Student: The target is a DUF4148 domain-containing protein from Paraburkholderia: MMHPQRVTAAMLLAAAGWSAGAWGQLHSADEAIQSAGRAAHFGSAVCGFTADQVAHYKAKLRASTPEANDFDYQWNYGWTQQERSLLQYQTLRTTNPQAYAERAKGDCNRLRFRIKNTRAAASGGGPETTKP

The starting nanobody, numbered sequentially along its chain, is: EVQLVESGGGVVQPGGSLRLSCAASGFTFSEYPMYWYRQAAGIERELIASIYNNGFTSYADSVKGRFTISRDNSENTMYLQMNSLRAEDTGLYYCVKSNSPDGVGFFDSYVWGQGTLVTVSS

Computed backbone of the complex, before any changes:
């Protein structure tokens, strides 16, 4: 991560004019990986995702973020971050099981939608509906 | 504080088109995934389209090829272009924001608009 040549921005455009995009990509990749780790933990804990489904999602995200410095660190950080939200879900499950079931159904459906599009998120691509 | 206001619903014949808008305020629009849901009478709300903060989209199979979700971050507005409308597309259409950039989260993580009614009838 310490690339002093990003001052030249020009050669790799790393930090100034043409390097601002490269810095933004690295920062964005870390955030995307952490987000995916949070989503995977939620999927495992609430949505019944199997270890194989989680591993598959992790592999797809790794492939779409080749610029990441330390993918596993960011993924695990995100995974751990989700624990507070999961405690709140567990509390809801205990205090209002009907509300829990309805909320979990919606959240899990949105998560499956998100995971279905992992490659599309990385490539900026057109919607599937633009196919002629 | 966070507000989502849908518009553009109406009555249209089968095969027709409508464009729905969702005007958003009270948050940094470009940083959040946004969703369209619809609800036919007596049926659970259905997630039909999503657009993520990186611009990627996803669609339910029932609307794929006919509906297009888009966003204009400079206008804080999400759109749903609906083409080749069918009777089964009739329902109340909701704009939804996740309060999480992940699109998953705790119980209070989502904001729903009031809905705009789309009626497809001959």
């Amino acid at each position: 991560m310490m690339h002093p040549q990003r001052v030249t921005a020009a050669m790799l455009l790393a930090a100034a004019g043409w390097s601002a995009g490269a810095w933004g990509q690295l920062h964005s990749a870390d955030e995307a990986i952490q987000s995916a780790g949070r989503a995977a933990h939620f999927g495992s804990a609430v949505c019944g995702f199997t270890a194989d489904q989680v591993a598959h999602y992790k592999a797809k995200l790794r492939a779409s973020t080749p610029e990441a410095n330390d993918f596993d660190y960011q993924w695990n950080y995100g995974w751990t971050q989700q624990e507070r939200s999961l405690l709140q879900y567990q509390t809801l499950r205990t205090t209002n099981p009907q509300a829990y079931a309805e909320r979990a159904k919606g959240d899990c459906n949105r998560l499956r939608f998100r995971i279905k599009n992992t490659r599309a998120a990385a490539s900026g691509g057109g919607p599937e509906t633009t196919k002629p | 504080e966070v507000q989502l206001v849908e518009s553009g619903g109406g009555v249209v014949q089968p095969g027709g088109s409508l464009r729905l808008s969702c005007a958003a305020s009270g948050f940094t629009f470009s940083e959040y995934p946004m969703y369209w849901y619809r609800q036919a009478a007596g049926i659970e709300r259905e997630l039909i389209a999503s657009i993520y903060n990186n611009g990627f989209t996803s669609y339910a199979d029932s609307v794929k090829g006919r509906f297009t979700i888009s966003r204009d971050n400079s206008e804080n507005t999400m759109y749903l272009q609906m083409n080749s409308l069918r009777a089964e597309d009739t329902g109340l259409y909701y704009c939804v924001k996740s309060n999480s950039p992940d699109g998953v989260g705790f119980f209070d993580s989502y904001v729903w608009g009031q809905g705009t009614l789309v009626t497809v009838s001959s």

Where do they meet?

Tutor: Every structure and outcome here is computed, not measured. The site is mostly helical and rich in arginine. In the binder's CDR3, D102 forms a salt bridge with target R38, V104 rests against target F42 and L111, and F106 against target Q88 and Y89. CDR2 covers target F113 and R114, while binder Y35, Y37, L47 and Y110 surround target R110. Each round mutates the reference, the best design so far.

Student: What do Y52F, V104T and Y110R do?

Tutor: Predicted affinity decreases, and no reliable pose emerges. The mutations remove tyrosines that hydrogen-bond to target D107 and the backbone of target R114, and put a hydroxyl into a hydrophobic contact. Any of these could matter.

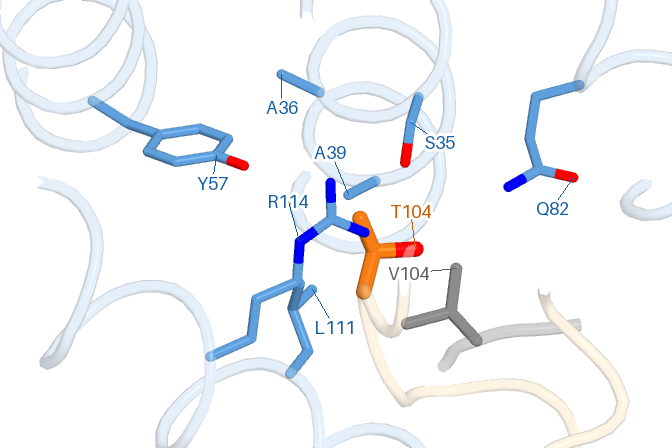
V104T overlaid on the reference pose near target A39 and L111, with the old side chain gray, the new orange and target residues blue. Throughout, dashed lines are the polar contacts of just the one model drawn; the discussion ignores those that don't recur across predictions.

Student: And V104L, G105L, F107L and Y110R?

Tutor: That scores below the reference, without a trustworthy pose. Binder G105 lies close to target S85 and Y89, so leucine may crowd the loop, and the tyrosine that bonds to target D107 is again missing.

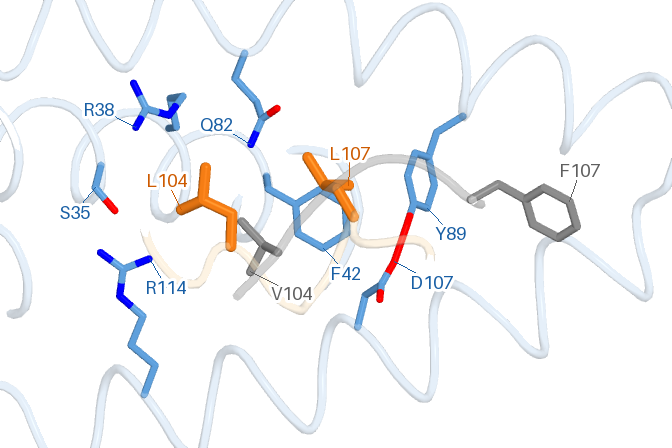
F107L and V104L overlaid on the reference pose, with target F42 and Y89.

Student: How about Y35R, Y52E, G103W and F106L?

Tutor: Binding is less likely, by the model, which cannot place the variant confidently. Aromatic rings that lie against target R110, R114 and Y89 all go, and the new arginine might repel target R110.

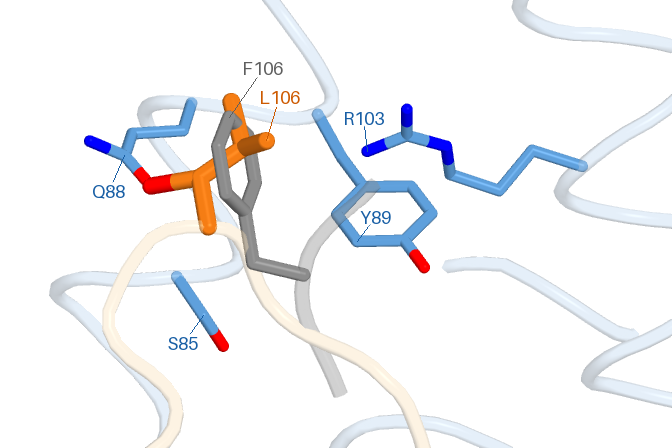
F106L beside target Q88 and Y89.

Student: What does S58K do alone?

Tutor: It is predicted to weaken binding. The serine sits against target F113 and N117. Lysine yields no dependable pose, but its positive charge plausibly fits poorly near target R114 and K116.

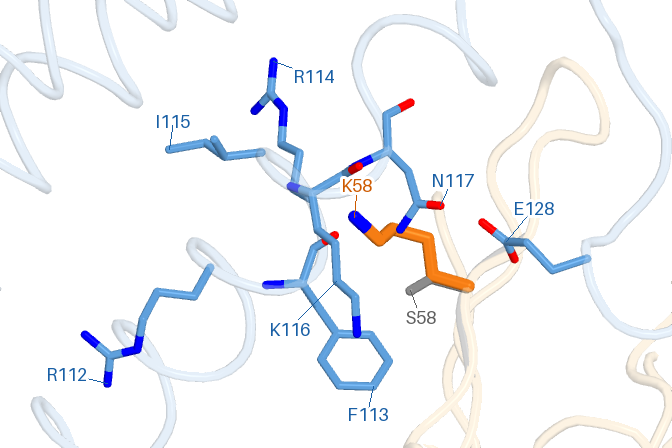
S58K overlaid on the reference pose near target F113, K116 and N117.

Student: What about Y35D, D102W, V104N and F107D?

Tutor: Predicted affinity falls, and the pose is uncertain. Tryptophan cannot replace the salt bridge to target R38, and polar asparagine probably suits target F42 less than valine does.

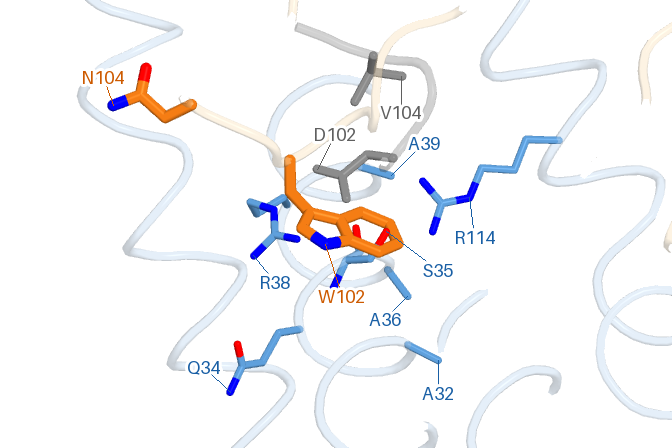
D102W and V104N overlaid on the reference pose near target S35 and R38.

Student: And N54S, D102E and F106I?

Tutor: These also score below the reference, with no clear placement. Glutamate keeps the charge, but its extra length may disturb the hydrogen bond to target S35. Isoleucine also lacks the ring that meets target Y89.

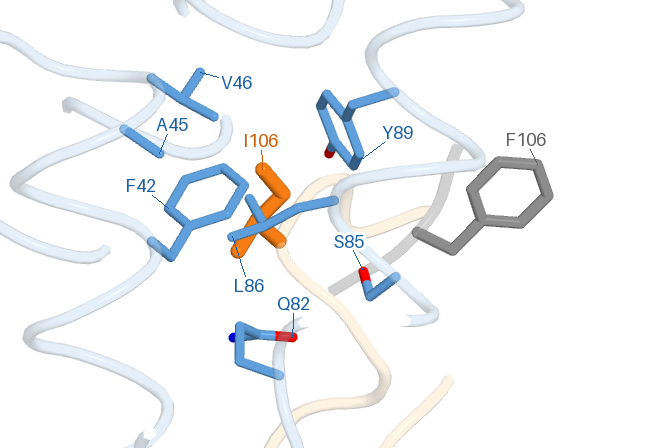
F106I overlaid on the reference pose near target S85 and Y89.

Student: What happens with S50I, D102P, V104L and D108N?

Tutor: Binding is predicted to weaken, so the start remains the reference. The pose is unresolved, but proline has neither the charge that binder D102 offers target R38 nor a backbone NH for hydrogen bonding.

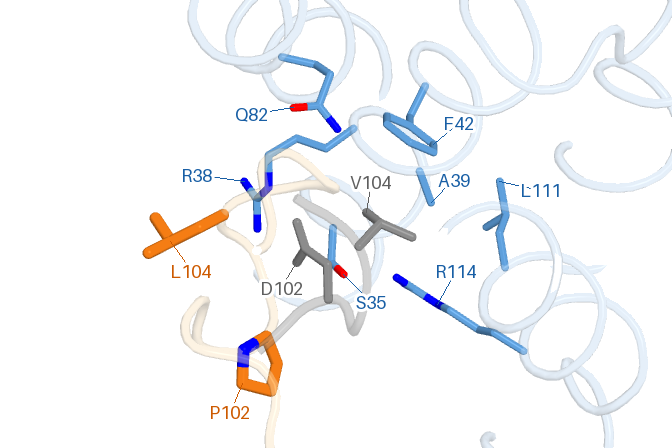
V104L and D102P overlaid on the reference pose near target R38, F42 and R114.

Student: How do Y52W, S58Q, V104F and F107H fare?

Tutor: Predicted affinity increases, and this becomes the reference. In a shifted pose, binder F104 spreads across target R38, A39, F42, Q82 and D107, perhaps filling space that valine leaves empty. Binder H107 hydrogen-bonds to target Q88, replacing a backbone bond to target R103. Binder W52 still lies against target R114 but loses the hydrogen bond, and binder Q58 now reaches that arginine too. Binder F106 adds contact with target L92. No single mutation can take the credit.

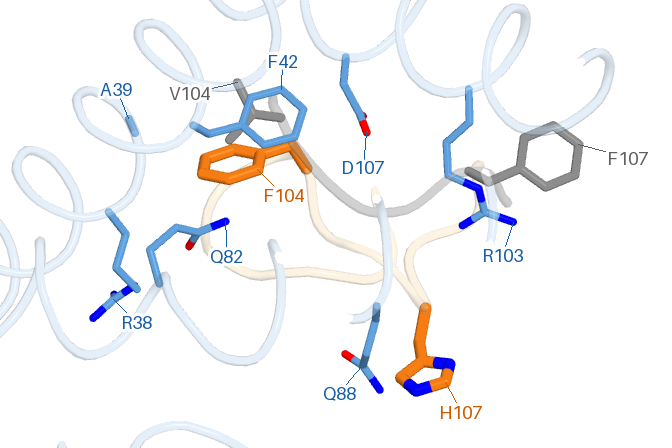
V104F and F107H with target R38, F42 and Q88.

Student: From there, what about N53S, F56N and H107I?

Tutor: Predicted affinity is about level, so the reference stays. The pose moves, binder positions 53 and 56 lose what contact they have, and isoleucine only grazes target Q88. The histidine's hydrogen bond therefore seems dispensable here.

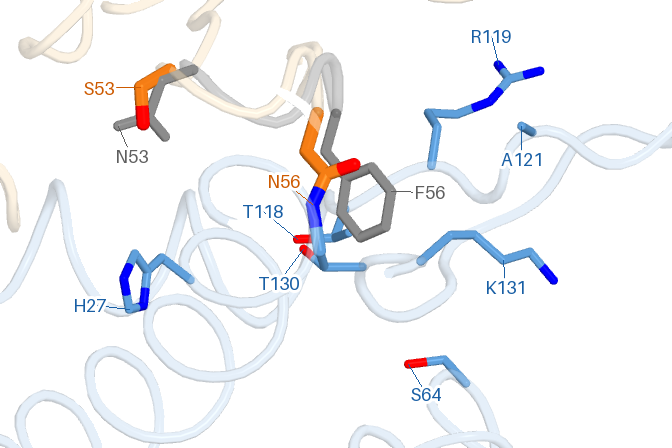
F56N and N53S with target H27 and S64.

Student: And G105A by itself?

Tutor: It scores about the same and is not kept. Its backbone hydrogen bond switches from target Y89 to R103 as the pose adjusts, while binder F104 leaves target R38 and gains L111. The loop seems to accommodate a methyl group by trading contacts.

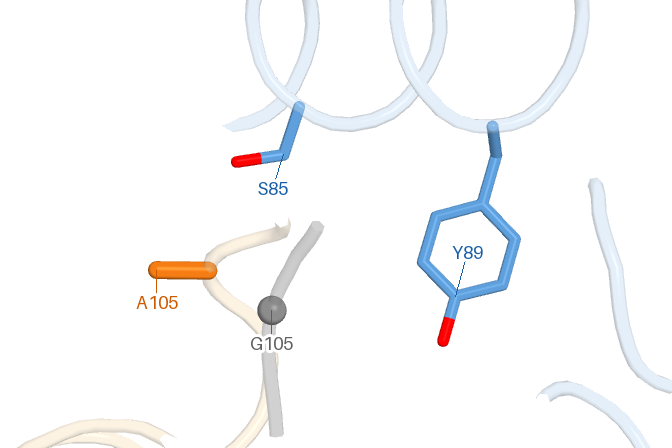
G105A beside target S85 and Y89.

Student: What comes of Y35R, N53T, G103E and F106T?

Tutor: Predicted affinity decreases sharply, and no convincing pose remains. Threonine is probably too small and polar to replace binder F106 against target Q88, Y89 and L92. Y35R again puts a positive charge where tyrosine meets target R110, so the blame may be shared.

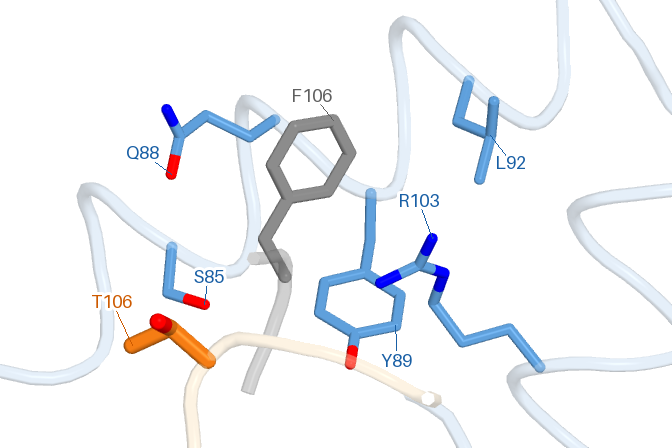
F106T overlaid on the reference pose near target Q88, Y89 and L92.

Student: What does Q58P do?

Tutor: It is predicted to strengthen binding and is carried forward. Proline keeps the contacts with target F113 and N117 but gives up R114. The pose shifts, bringing binder N54 to target P127 and binder F56 to target N117, while binder G105 loses its bond to target Y89. A compact, rigid residue may seat CDR2 better.

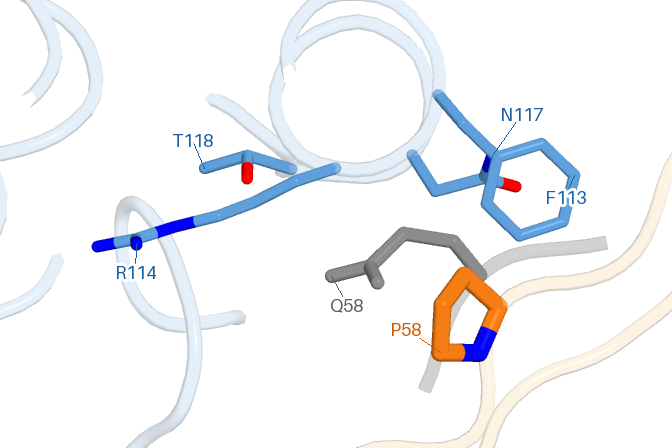
Q58P beside target F113, R114 and N117.

Student: And a round with Y59F, N99R and F104L?

Tutor: That scores above the reference and replaces it. Binder N99 has no stable contact, whereas arginine forms a salt bridge with target D107, which may outweigh its closeness to target R103 and R110. Binder L104 retains target R38, A39 and F42 but lets go of D107. Either ring at binder position 59 only brushes the target. Binder G105 regains its bond to target Y89, and binder D102 loses its bond to target S35. The three contributions cannot be separated.

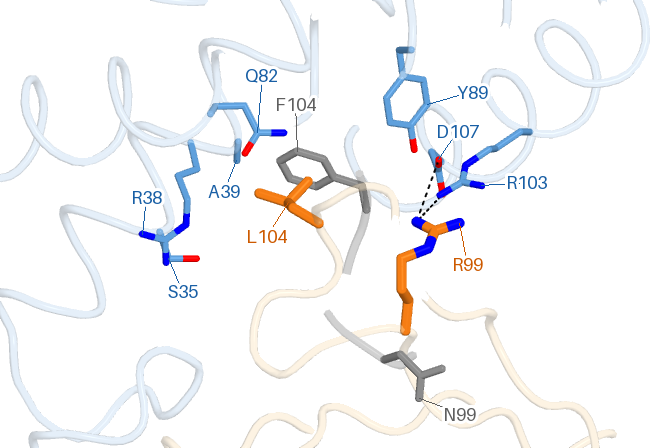
F104L and N99R near target R38, A39 and D107, with the old binder overlaid on the new pose.

Student: How about W52Y, R99N, H107G and Y110R?

Tutor: By the model, binding is far less likely. The salt bridge from binder R99 and the hydrogen bond to target Q88 disappear, though the tyrosine still meets target R114. The new binder arginine pairs with target D107 but presses against target R110, a likely repulsion. The altered pose also loses backbone bonds to target R114 and Y89.

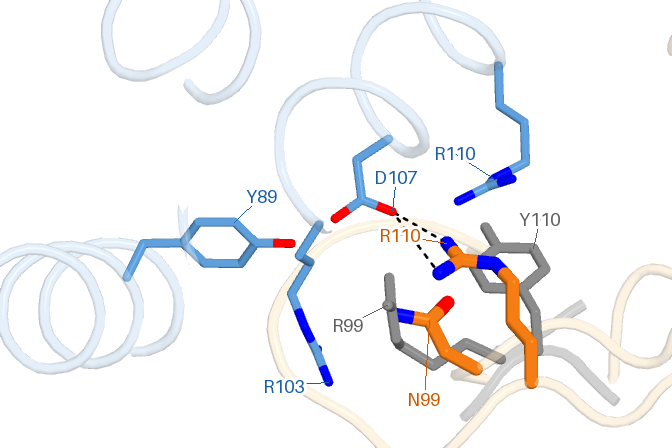
Y110R and R99N with target R103, D107 and R110.

Student: What about R99L, D102S, G105S and F106P?

Tutor: They score far below the reference. The salt bridges to target D107 and R38 both vanish, and proline keeps contact with target Q88 and Y89 but misses L92. Binder Y110 gains hydrogen bonds in the shifted pose, apparently without compensating.

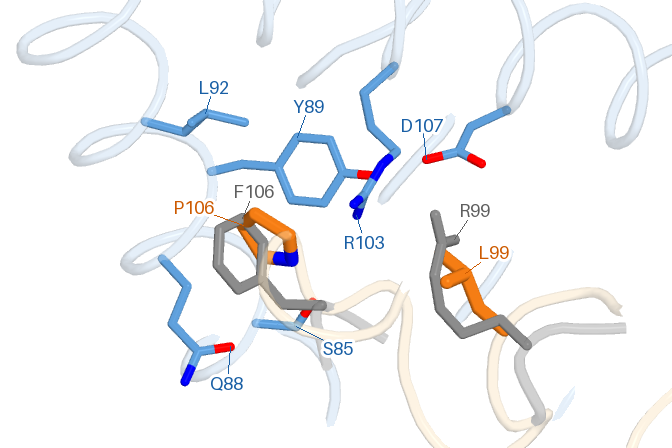
F106P and R99L with target Y89, L92 and D107.

Student: Which design is best overall?

Tutor: The one carrying Y52W, S58P, Y59F, N99R, V104L and F107H. It scores far above the start, with a confidently predicted interface: EVQLVESGGGVVQPGGSLRLSCAASGFTFSEYPMYWYRQAAGIERELIASIWNNGFTPFADSVKGRFTISRDNSENTMYLQMNSLRAEDTGLYYCVKSRSPDGLGFHDSYVWGQGTLVTVSS

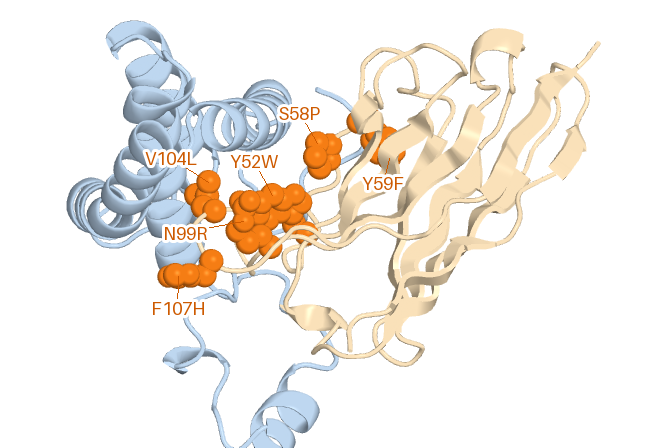
The whole complex, target pale blue and binder pale orange, with side chains that differ from the start as orange spheres.

Student: So what does this target want from a binder?

Tutor: The predictions favor a CDR3 that matches both charge and hydrophobic surface: aspartate at 102 for target R38, arginine at 99 for target D107, leucine or phenylalanine at 104 for target A39 and F42, and phenylalanine at 106 for target Y89 and L92. In CDR2, they favor proline at 58 against target F113 and an aromatic ring at 52 against target R114.

They also favor keeping binder tyrosines 35, 37 and 110 around target R110. They disfavor lysine at binder position 58, arginine at 35 or 110, and replacing binder D102 or F106. Of these preferences, only those at 58 rest on single mutations; the others are inferred from contacts and combined changes.